Interviewer: The target is a bacterial acyl carrier protein, with the sequence: MDEPLFAAIRRIAADVFGVPVDQITPASSHDSIENWDSIHHLNLVLSLEHAFSVQFEPEQIQQMLSIDLVVRQVREAMARRDAGTSR

The starting nanobody, numbered straight along its chain, is: EVQLQASGGGLVQAGGSLRLSCAASGRTRMITQMAWFRQAPGKEREFVTAIFLPTGSTSYTDSVKGRFTISRDNAKNTVYLEMNSLKPEDTAVYYCATSNSFDPSKPPTEEEYDYWGQGTQVTVSS

The two are predicted to dock like this:
Amino acid sequence: MDEPLFAAIRRIAADVFGVPVDQITPASSHDSIENWDSIHHLNLVLSLEHAFSVQFEPEQIQQMLSIDLVVRQVREAMARRDAGTSR
Amino acid sequence: EVQLQASGGGLVQAGGSLRLSCAASGRTRMITQMAWFRQAPGKEREFVTAIFLPTGSTSYTDSVKGRFTISRDNAKNTVYLEMNSLKPEDTAVYYCATSNSFDPSKPPTEEEYDYWGQGTQVTVSS
């Protein structure tokens, strides 16, 4: 788990879901966060795309089932972004 | 587990109107799409319309465009189908279905829908 990346994602998720940052853990999911519904899930995705200058494929969005999986998908998207702009 | 209740069907003359309702209950937080399908006697079930709940984007099969409208109640997991200018060819059992897929650019086939209601009969007399 990338600690700086997790910390940034944690803050974004807390803001989107309207919960204290301390309540967000790697295991946090739509089952453990009451406000994590399909509308807030899309808002989280859009916030992550903005914060990290990435775009997610629908399959990646579907796989964001918990915060640790969100971190994984962001890391993978950043790697694709960097590979596509590498010179 | 999602339970779906479709209602509002009935008998109507050609040119008439009906409004169908589909209410979802149970584990509804991750529902992303709600759709209507229909099945006429002796025919395969066919897609009618769907709504992508996070954005409100809709899609319709060609035979109902301009006559049918899908809408949602944002406070409830309920969608409606307003059916106008009804034709005898619209006679069918209408089923509602839900999906958790976040791919709004592809109307799902019935195989991509996870939960199905019991259906409501619409009969359009000539």

Designer: All structures and effects here are computed rather than measured, with each effect resting on how a predicted interface is rated.

Interviewer: The first mutant is M30->L, in the binder's CDR1. The methionine packs against target H30 and H41. What happens?

Designer: Predicted affinity decreases, and the mutant has no reliable placement on the target. Leucine is also hydrophobic, but shorter and branched, so it may fit the two histidines less well than flexible methionine. The starting design stays the reference.

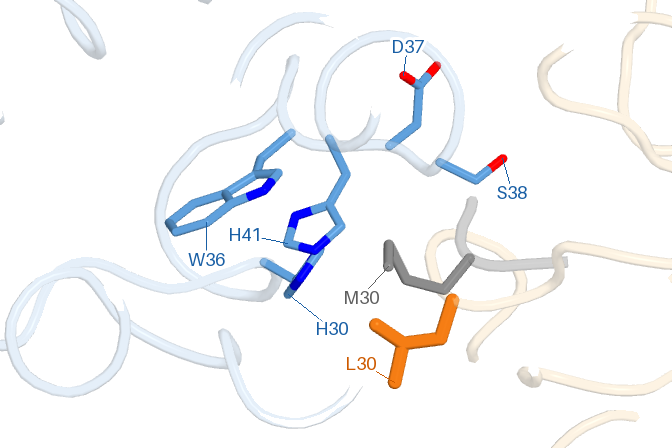
M30->L near target H30 and H41, with the old side chain gray, the new one orange and target residues blue. Only one of the repeated predictions is pictured each time, with dashes for its possible hydrogen bonds; the discussion ignores those that don't recur across predictions.

Interviewer: What about R29->N + T55->I + D103->E? R29, in CDR1, forms a salt bridge with target E34, lies against D37 and hydrogen-bonds to the backbone of H30, E34 and S38. T55 in CDR2 grazes target L42, and D103 in CDR3 rests on target P58.

Designer: Predicted binding is weaker, with no dependable pose. Short, neutral asparagine plausibly suits that acidic target loop poorly, but any of the three edits could be responsible.

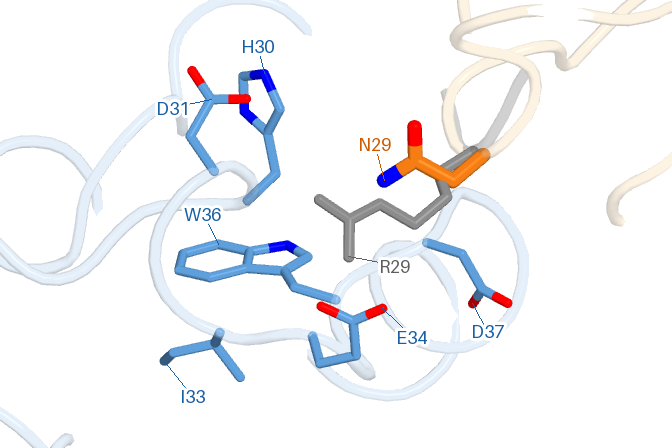
R29->N, overlaid on the earlier design's pose, with target H30, E34 and D37.

Interviewer: Next is T32->W, in CDR1, where the threonine only brushes target S38.

Designer: This lowers predicted affinity and leaves the binding position uncertain. A light contact need not mean spare room, and the bulky indole ring may crowd the interface or distort the loop.

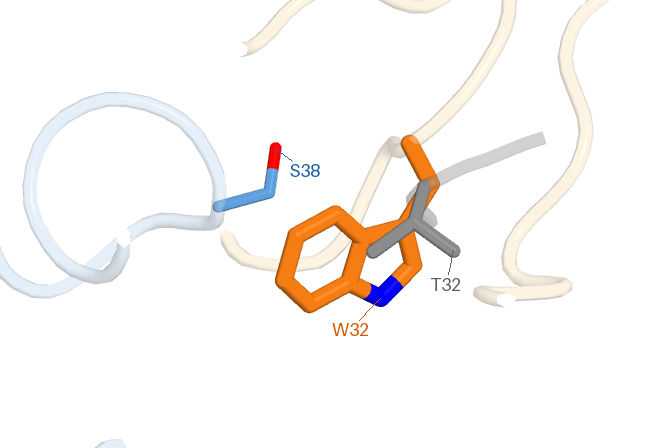
T32->W beside target S38.

Interviewer: How does F102->V fare? This CDR3 phenylalanine packs against target S38, H41 and I61, and its backbone hydrogen-bonds to Q62.

Designer: The mutant is predicted to bind more weakly, and no convincing complex emerges. Valine keeps the hydrophobic character but probably cannot span those target residues as a ring does.

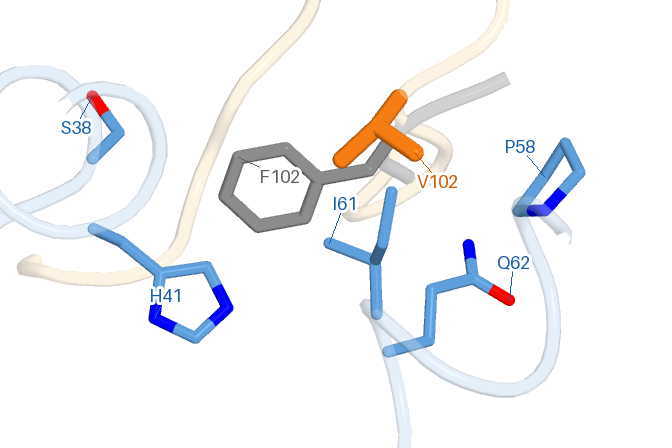
F102->V with target S38, H41, I61 and Q62.

Interviewer: And F102->N, a polar replacement for the same ring?

Designer: Predicted affinity decreases here too, again without a trustworthy pose. A small amide is likely a poor substitute for a broad nonpolar face against target H41 and I61.

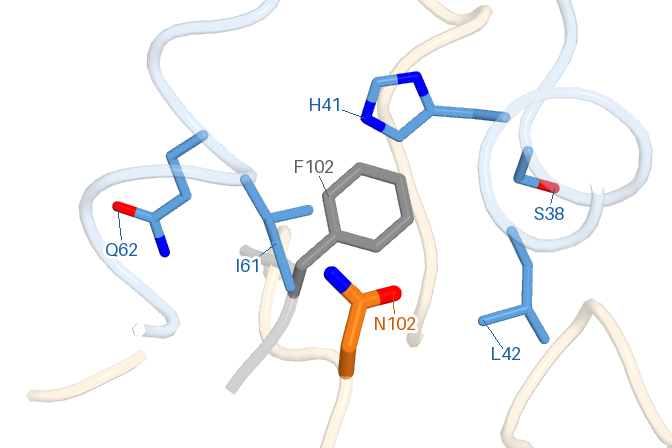
F102->N among target S38, H41, L42, I61 and Q62.

Interviewer: Consider R29->K + K106->E. R29 holds the salt bridge to target E34 and those backbone bonds, while K106, in CDR3, has no lasting target contact.

Designer: Predicted affinity increases, and this becomes the reference. K29 loses the salt bridge but hydrogen-bonds to the backbone of target H30, I33 and E34, keeping the contact with D37 and the backbone bond to S38. Binder M30 also gains packing on S38. Lysine's compact charged tip may nestle well among the loop's carbonyls. E106 makes no steady contact either, though an indirect contribution cannot be excluded.

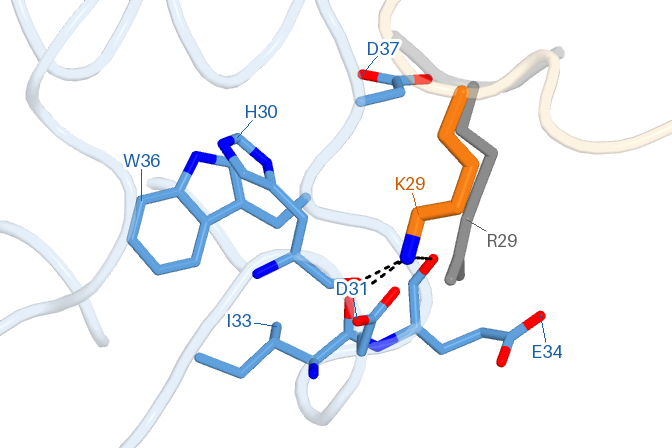
R29->K with target H30, I33, E34 and D37.

Interviewer: Now R27->L + L53->H + F102->Y. R27 in CDR1 forms a salt bridge with target D31, L53 in CDR2 skims target I39, and F102 lies against S38, H41 and I61.

Designer: Predicted binding is much weaker, and the pose is unresolved. Leucine cannot make the salt bridge, histidine puts a polar group by a hydrophobic neighbor, and tyrosine adds a hydroxyl. Their effects cannot be separated here.

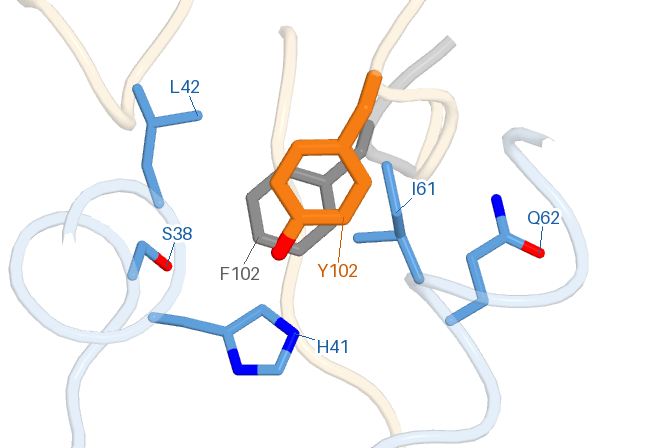
F102->Y with target S38, H41, L42, I61 and Q62.

Interviewer: What does K29->Y + F102->H do? The lysine bonds to the target's loop backbone, and the phenylalanine covers target H41 and I61.

Designer: It causes a large decrease in predicted affinity, with no credible placement. Tyrosine lacks lysine's charge and flexibility, while histidine is smaller and more polar than phenylalanine. Either could hurt.

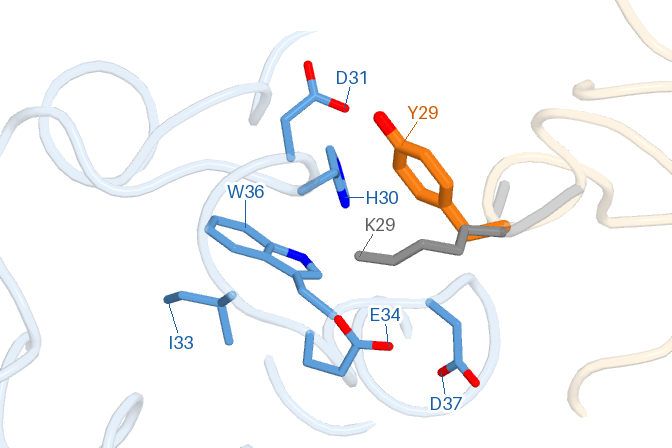
K29->Y, laid onto the earlier design's pose, with target H30, I33, E34 and D37.

Interviewer: Take F102->L alone, swapping the ring on target S38, H41 and I61 for an aliphatic chain.

Designer: Predicted affinity decreases sharply, and the nanobody finds no settled position. Together with valine, this suggests that hydrophobicity is insufficient and that the site favors a broad, flat side chain.

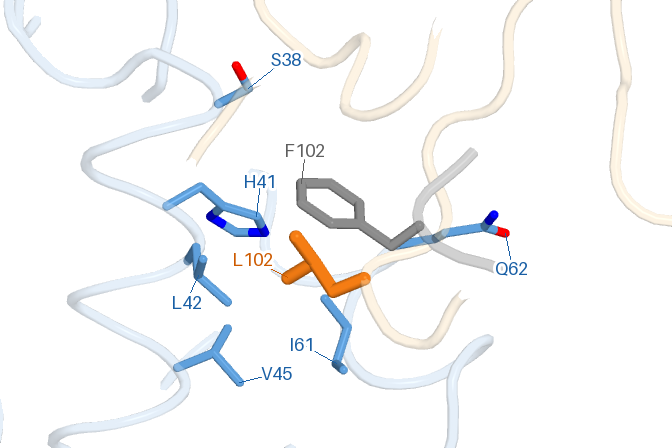
F102->L near target H41, L42, V45 and I61.

Interviewer: T32->W comes up again, now in the reference carrying K29 and E106. The threonine still just grazes target S38.

Designer: Binding is predicted to be far weaker, once more with an uncertain pose. The same direction in two backgrounds supports the idea that tryptophan is too bulky here.

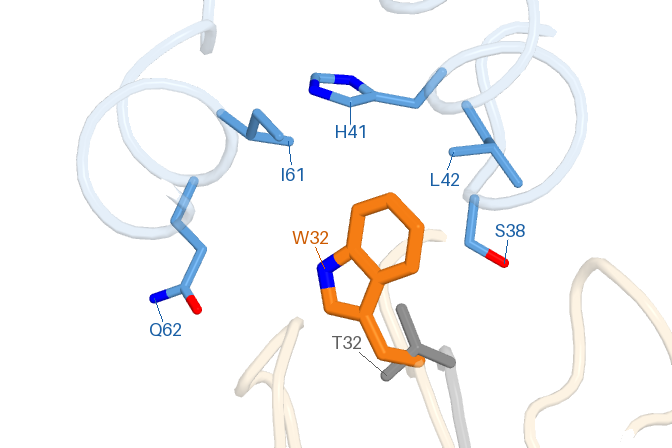
T32->W with target S38, H41, L42, I61 and Q62.

Interviewer: What about L53->I + S101->M + F102->Y? L53 makes slight contact with target I39, as S101 in CDR3 does with Q62, and F102 packs on S38, H41 and I61.

Designer: Predicted binding is stronger, so all three edits enter the reference. I53 now packs against target I39, perhaps because its branch sits closer to the backbone. Y102 lies against H41, I61 and Q62 and keeps the backbone bond, while M101 only brushes Q62. Binder M30 loses packing on target D37, S38 and H41. No single edit can take the credit, but tyrosine is evidently tolerated, which shifts suspicion for its earlier loss toward R27->L or L53->H.

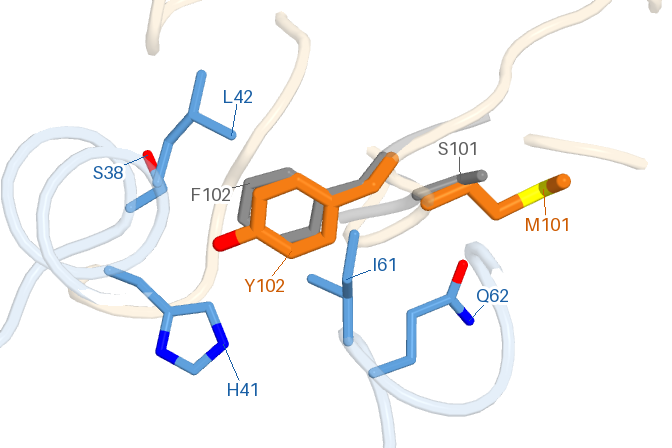
F102->Y and S101->M with target H41, I61 and Q62.

Interviewer: Next comes K29->R + M30->Q + D103->G. K29 bonds to the backbone of target H30, I33 and E34, M30 rests on target H30, and D103 on P58.

Designer: There is a steep decrease in predicted affinity. R29 still reaches the H30 backbone but lacks the bonds to I33 and E34. Q30 keeps its contact with the histidine, G103 hardly reaches P58, and Y102 loses its backbone bond to Q62. Glycine may loosen CDR3 while arginine grips the target loop less well, though their shares are unknown.

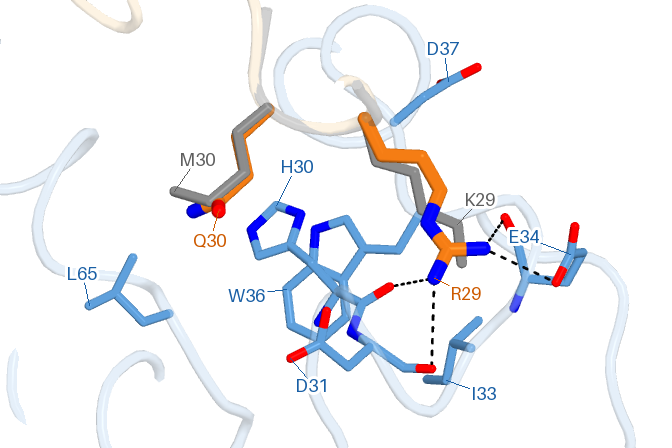
K29->R and M30->Q with target H30, I33, E34 and D37.

Interviewer: And I31->L + Y102->L? The backbone of I31, in CDR1, hydrogen-bonds to target S38, and Y102 packs against H41, I61 and Q62.

Designer: This mutant's predicted binding is much weaker, with no reliable pose. Leucine at 102 already lowers predicted affinity by itself, so losing the ring may be explanation enough, leaving the effect of I31->L unknown.

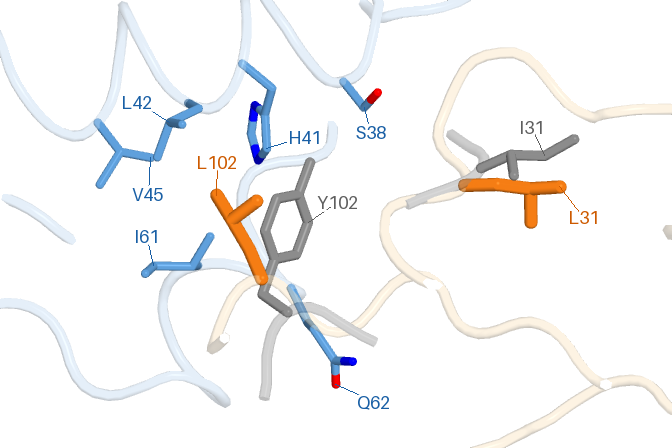
Y102->L and I31->L with target S38, H41, I61 and Q62.

Interviewer: How about P54->I, in CDR2? The proline sits against target S38 and L42.

Designer: Predicted affinity decreases greatly. I54 keeps both contacts and adds target I39, and binder K29 and M30 gain some packing. However, I53 loses its hold on I39, and Y102 its backbone bond to Q62. Proline's compact, rigid ring may shape CDR2 so that its neighbor fits.

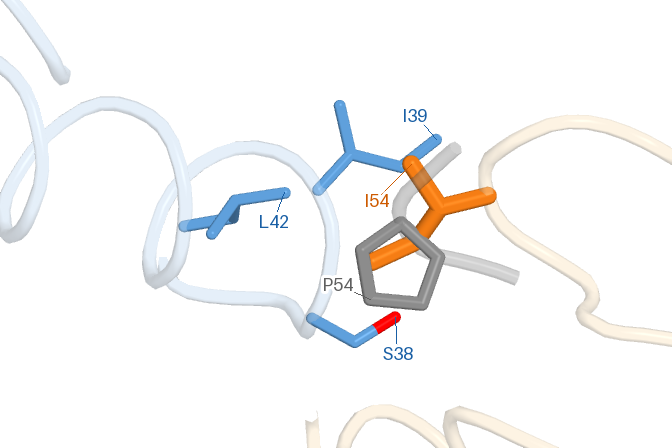
P54->I with target S38, I39 and L42.

Interviewer: Then Y102->W. The tyrosine lies against target H41, I61 and Q62, with a backbone bond to Q62.

Designer: An increase in predicted affinity makes this the reference. W102 keeps those packing partners and adds target S38, L42 and P58, although the backbone bond is absent. The larger indole probably fills more of the space between these helical residues.

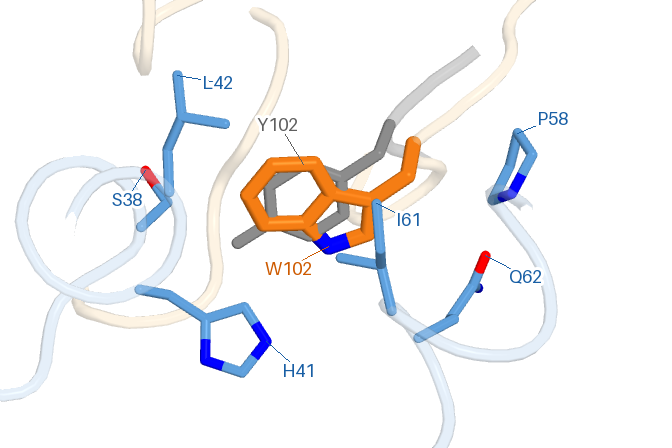
Y102->W among target S38, H41, L42, P58, I61 and Q62.

Interviewer: What happens with M101->S, restoring the original residue? The methionine has only a glancing contact with target Q62.

Designer: Predicted binding gets stronger, and the serine is carried forward. It too only brushes Q62, but the backbones of binder N100 and W102 now both hydrogen-bond to that glutamine. A small side chain may let CDR3 settle better, which hints that methionine was a passenger in the earlier gain.

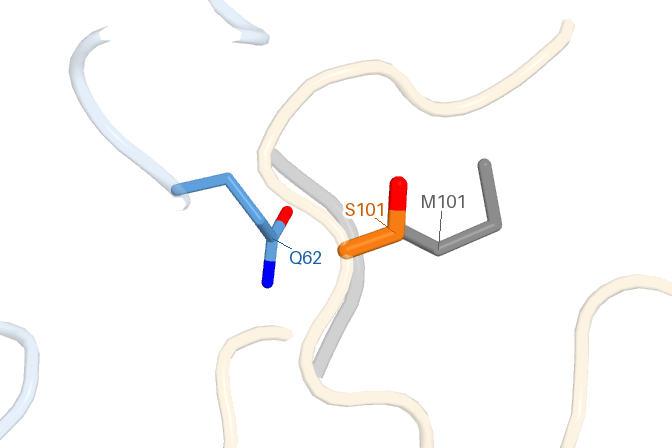
M101->S beside target Q62.

Interviewer: Consider T32->R + N100->S. T32 skims target S38, and N100, in CDR3, bonds to Q62 through its backbone.

Designer: Predicted affinity decreases substantially. R32 hydrogen-bonds to target S38 and packs against it, binder K29 gains a backbone bond there, and S100 keeps the bond to Q62. Yet W102 loses contact with S38, and I53 with I39. Crowding at 32 would fit the tryptophan results, but N100->S may contribute.

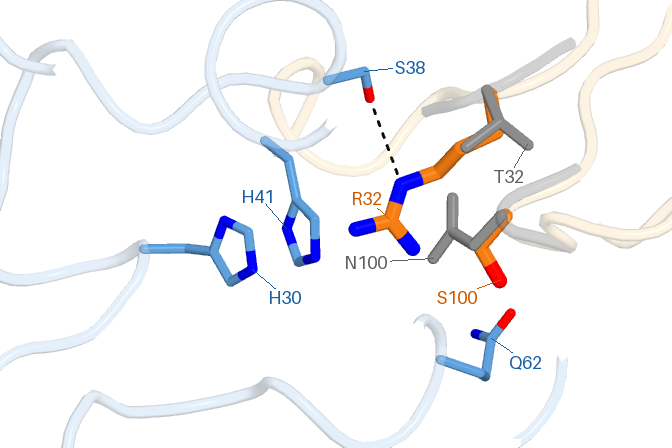
T32->R and N100->S with target H30, S38, H41 and Q62.

Interviewer: What about W102->F? The tryptophan covers target S38, H41, L42, I61 and Q62.

Designer: The prediction is weaker binding. F102 retains S38, H41, I61 and the backbone bond, but no longer packs on L42 or Q62. Binder M30 picks up target D37 and S38, apparently without compensating. This single edit again points to the value of the larger ring.

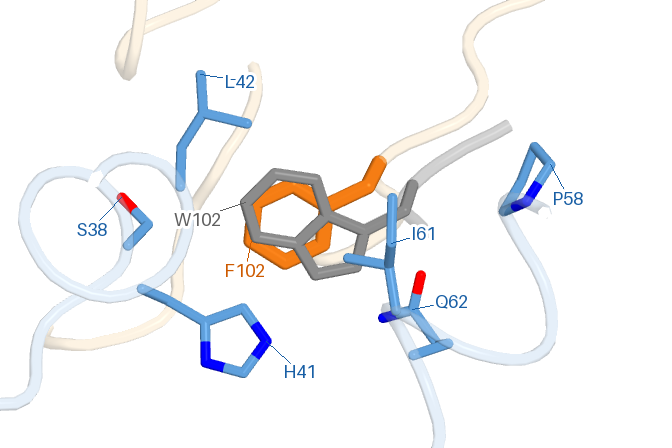
W102->F with target S38, H41, L42, I61 and Q62.

Interviewer: And P54->L, replacing the proline that rests on target S38 and L42?

Designer: Predicted affinity decreases by a wide margin. As with isoleucine, the new side chain adds target I39 while I53 loses it, and M30 gains contact with target D37. Both replacements suggest that extra reach cannot make up for proline's shape.

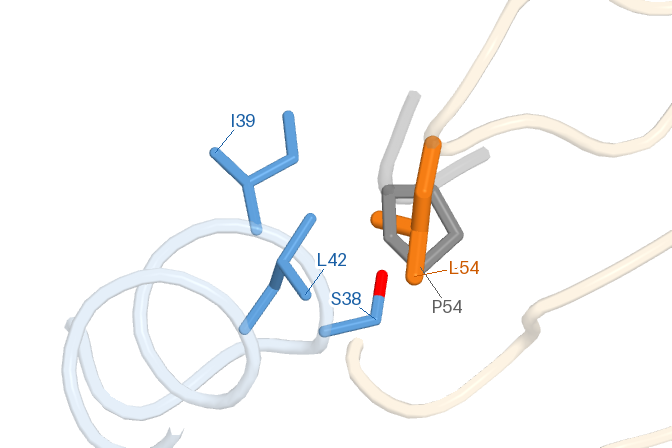
P54->L with target S38, I39 and L42.

Interviewer: Which design is best overall?

Designer: The reference carrying R29->K + L53->I + F102->W + K106->E. Its predicted binding is far stronger than the start's, and its modelled interface is confident.

Its sequence is: EVQLQASGGGLVQAGGSLRLSCAASGRTKMITQMAWFRQAPGKEREFVTAIFIPTGSTSYTDSVKGRFTISRDNAKNTVYLEMNSLKPEDTAVYYCATSNSWDPSEPPTEEEYDYWGQGTQVTVSS

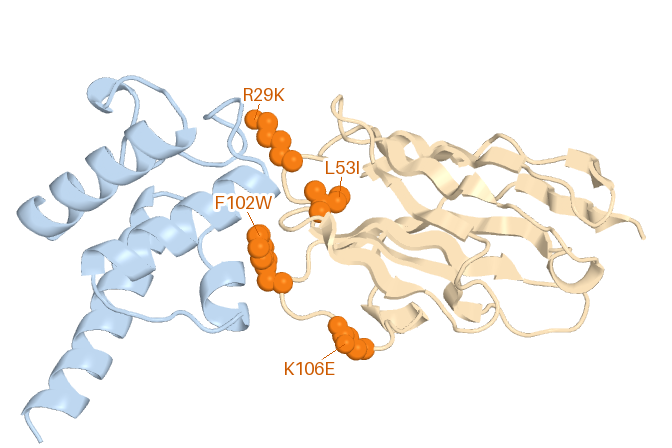
The final complex, with the target pale blue, the binder pale orange and side chains that differ from the start as orange spheres.

Interviewer: What does this target want from a binder?

Designer: The predictions most clearly favor a large aromatic at binder position 102, ideally tryptophan, against target S38, H41, L42, I61 and Q62. Serine at 101 beats methionine, with the neighboring backbones bonding to Q62. Proline at 54 is favored against target S38 and L42, and methionine over leucine at 30, against target H30.

The best design also has K29 bonding to the target's loop backbone, R27 pairing with target D31, I31 bonding to S38, I53 on I39 and D103 on P58, though no edit isolates these.

The predictions argue against small or aliphatic residues at 102, bulk at 32 and branched replacements for P54, even where a larger side chain adds contacts.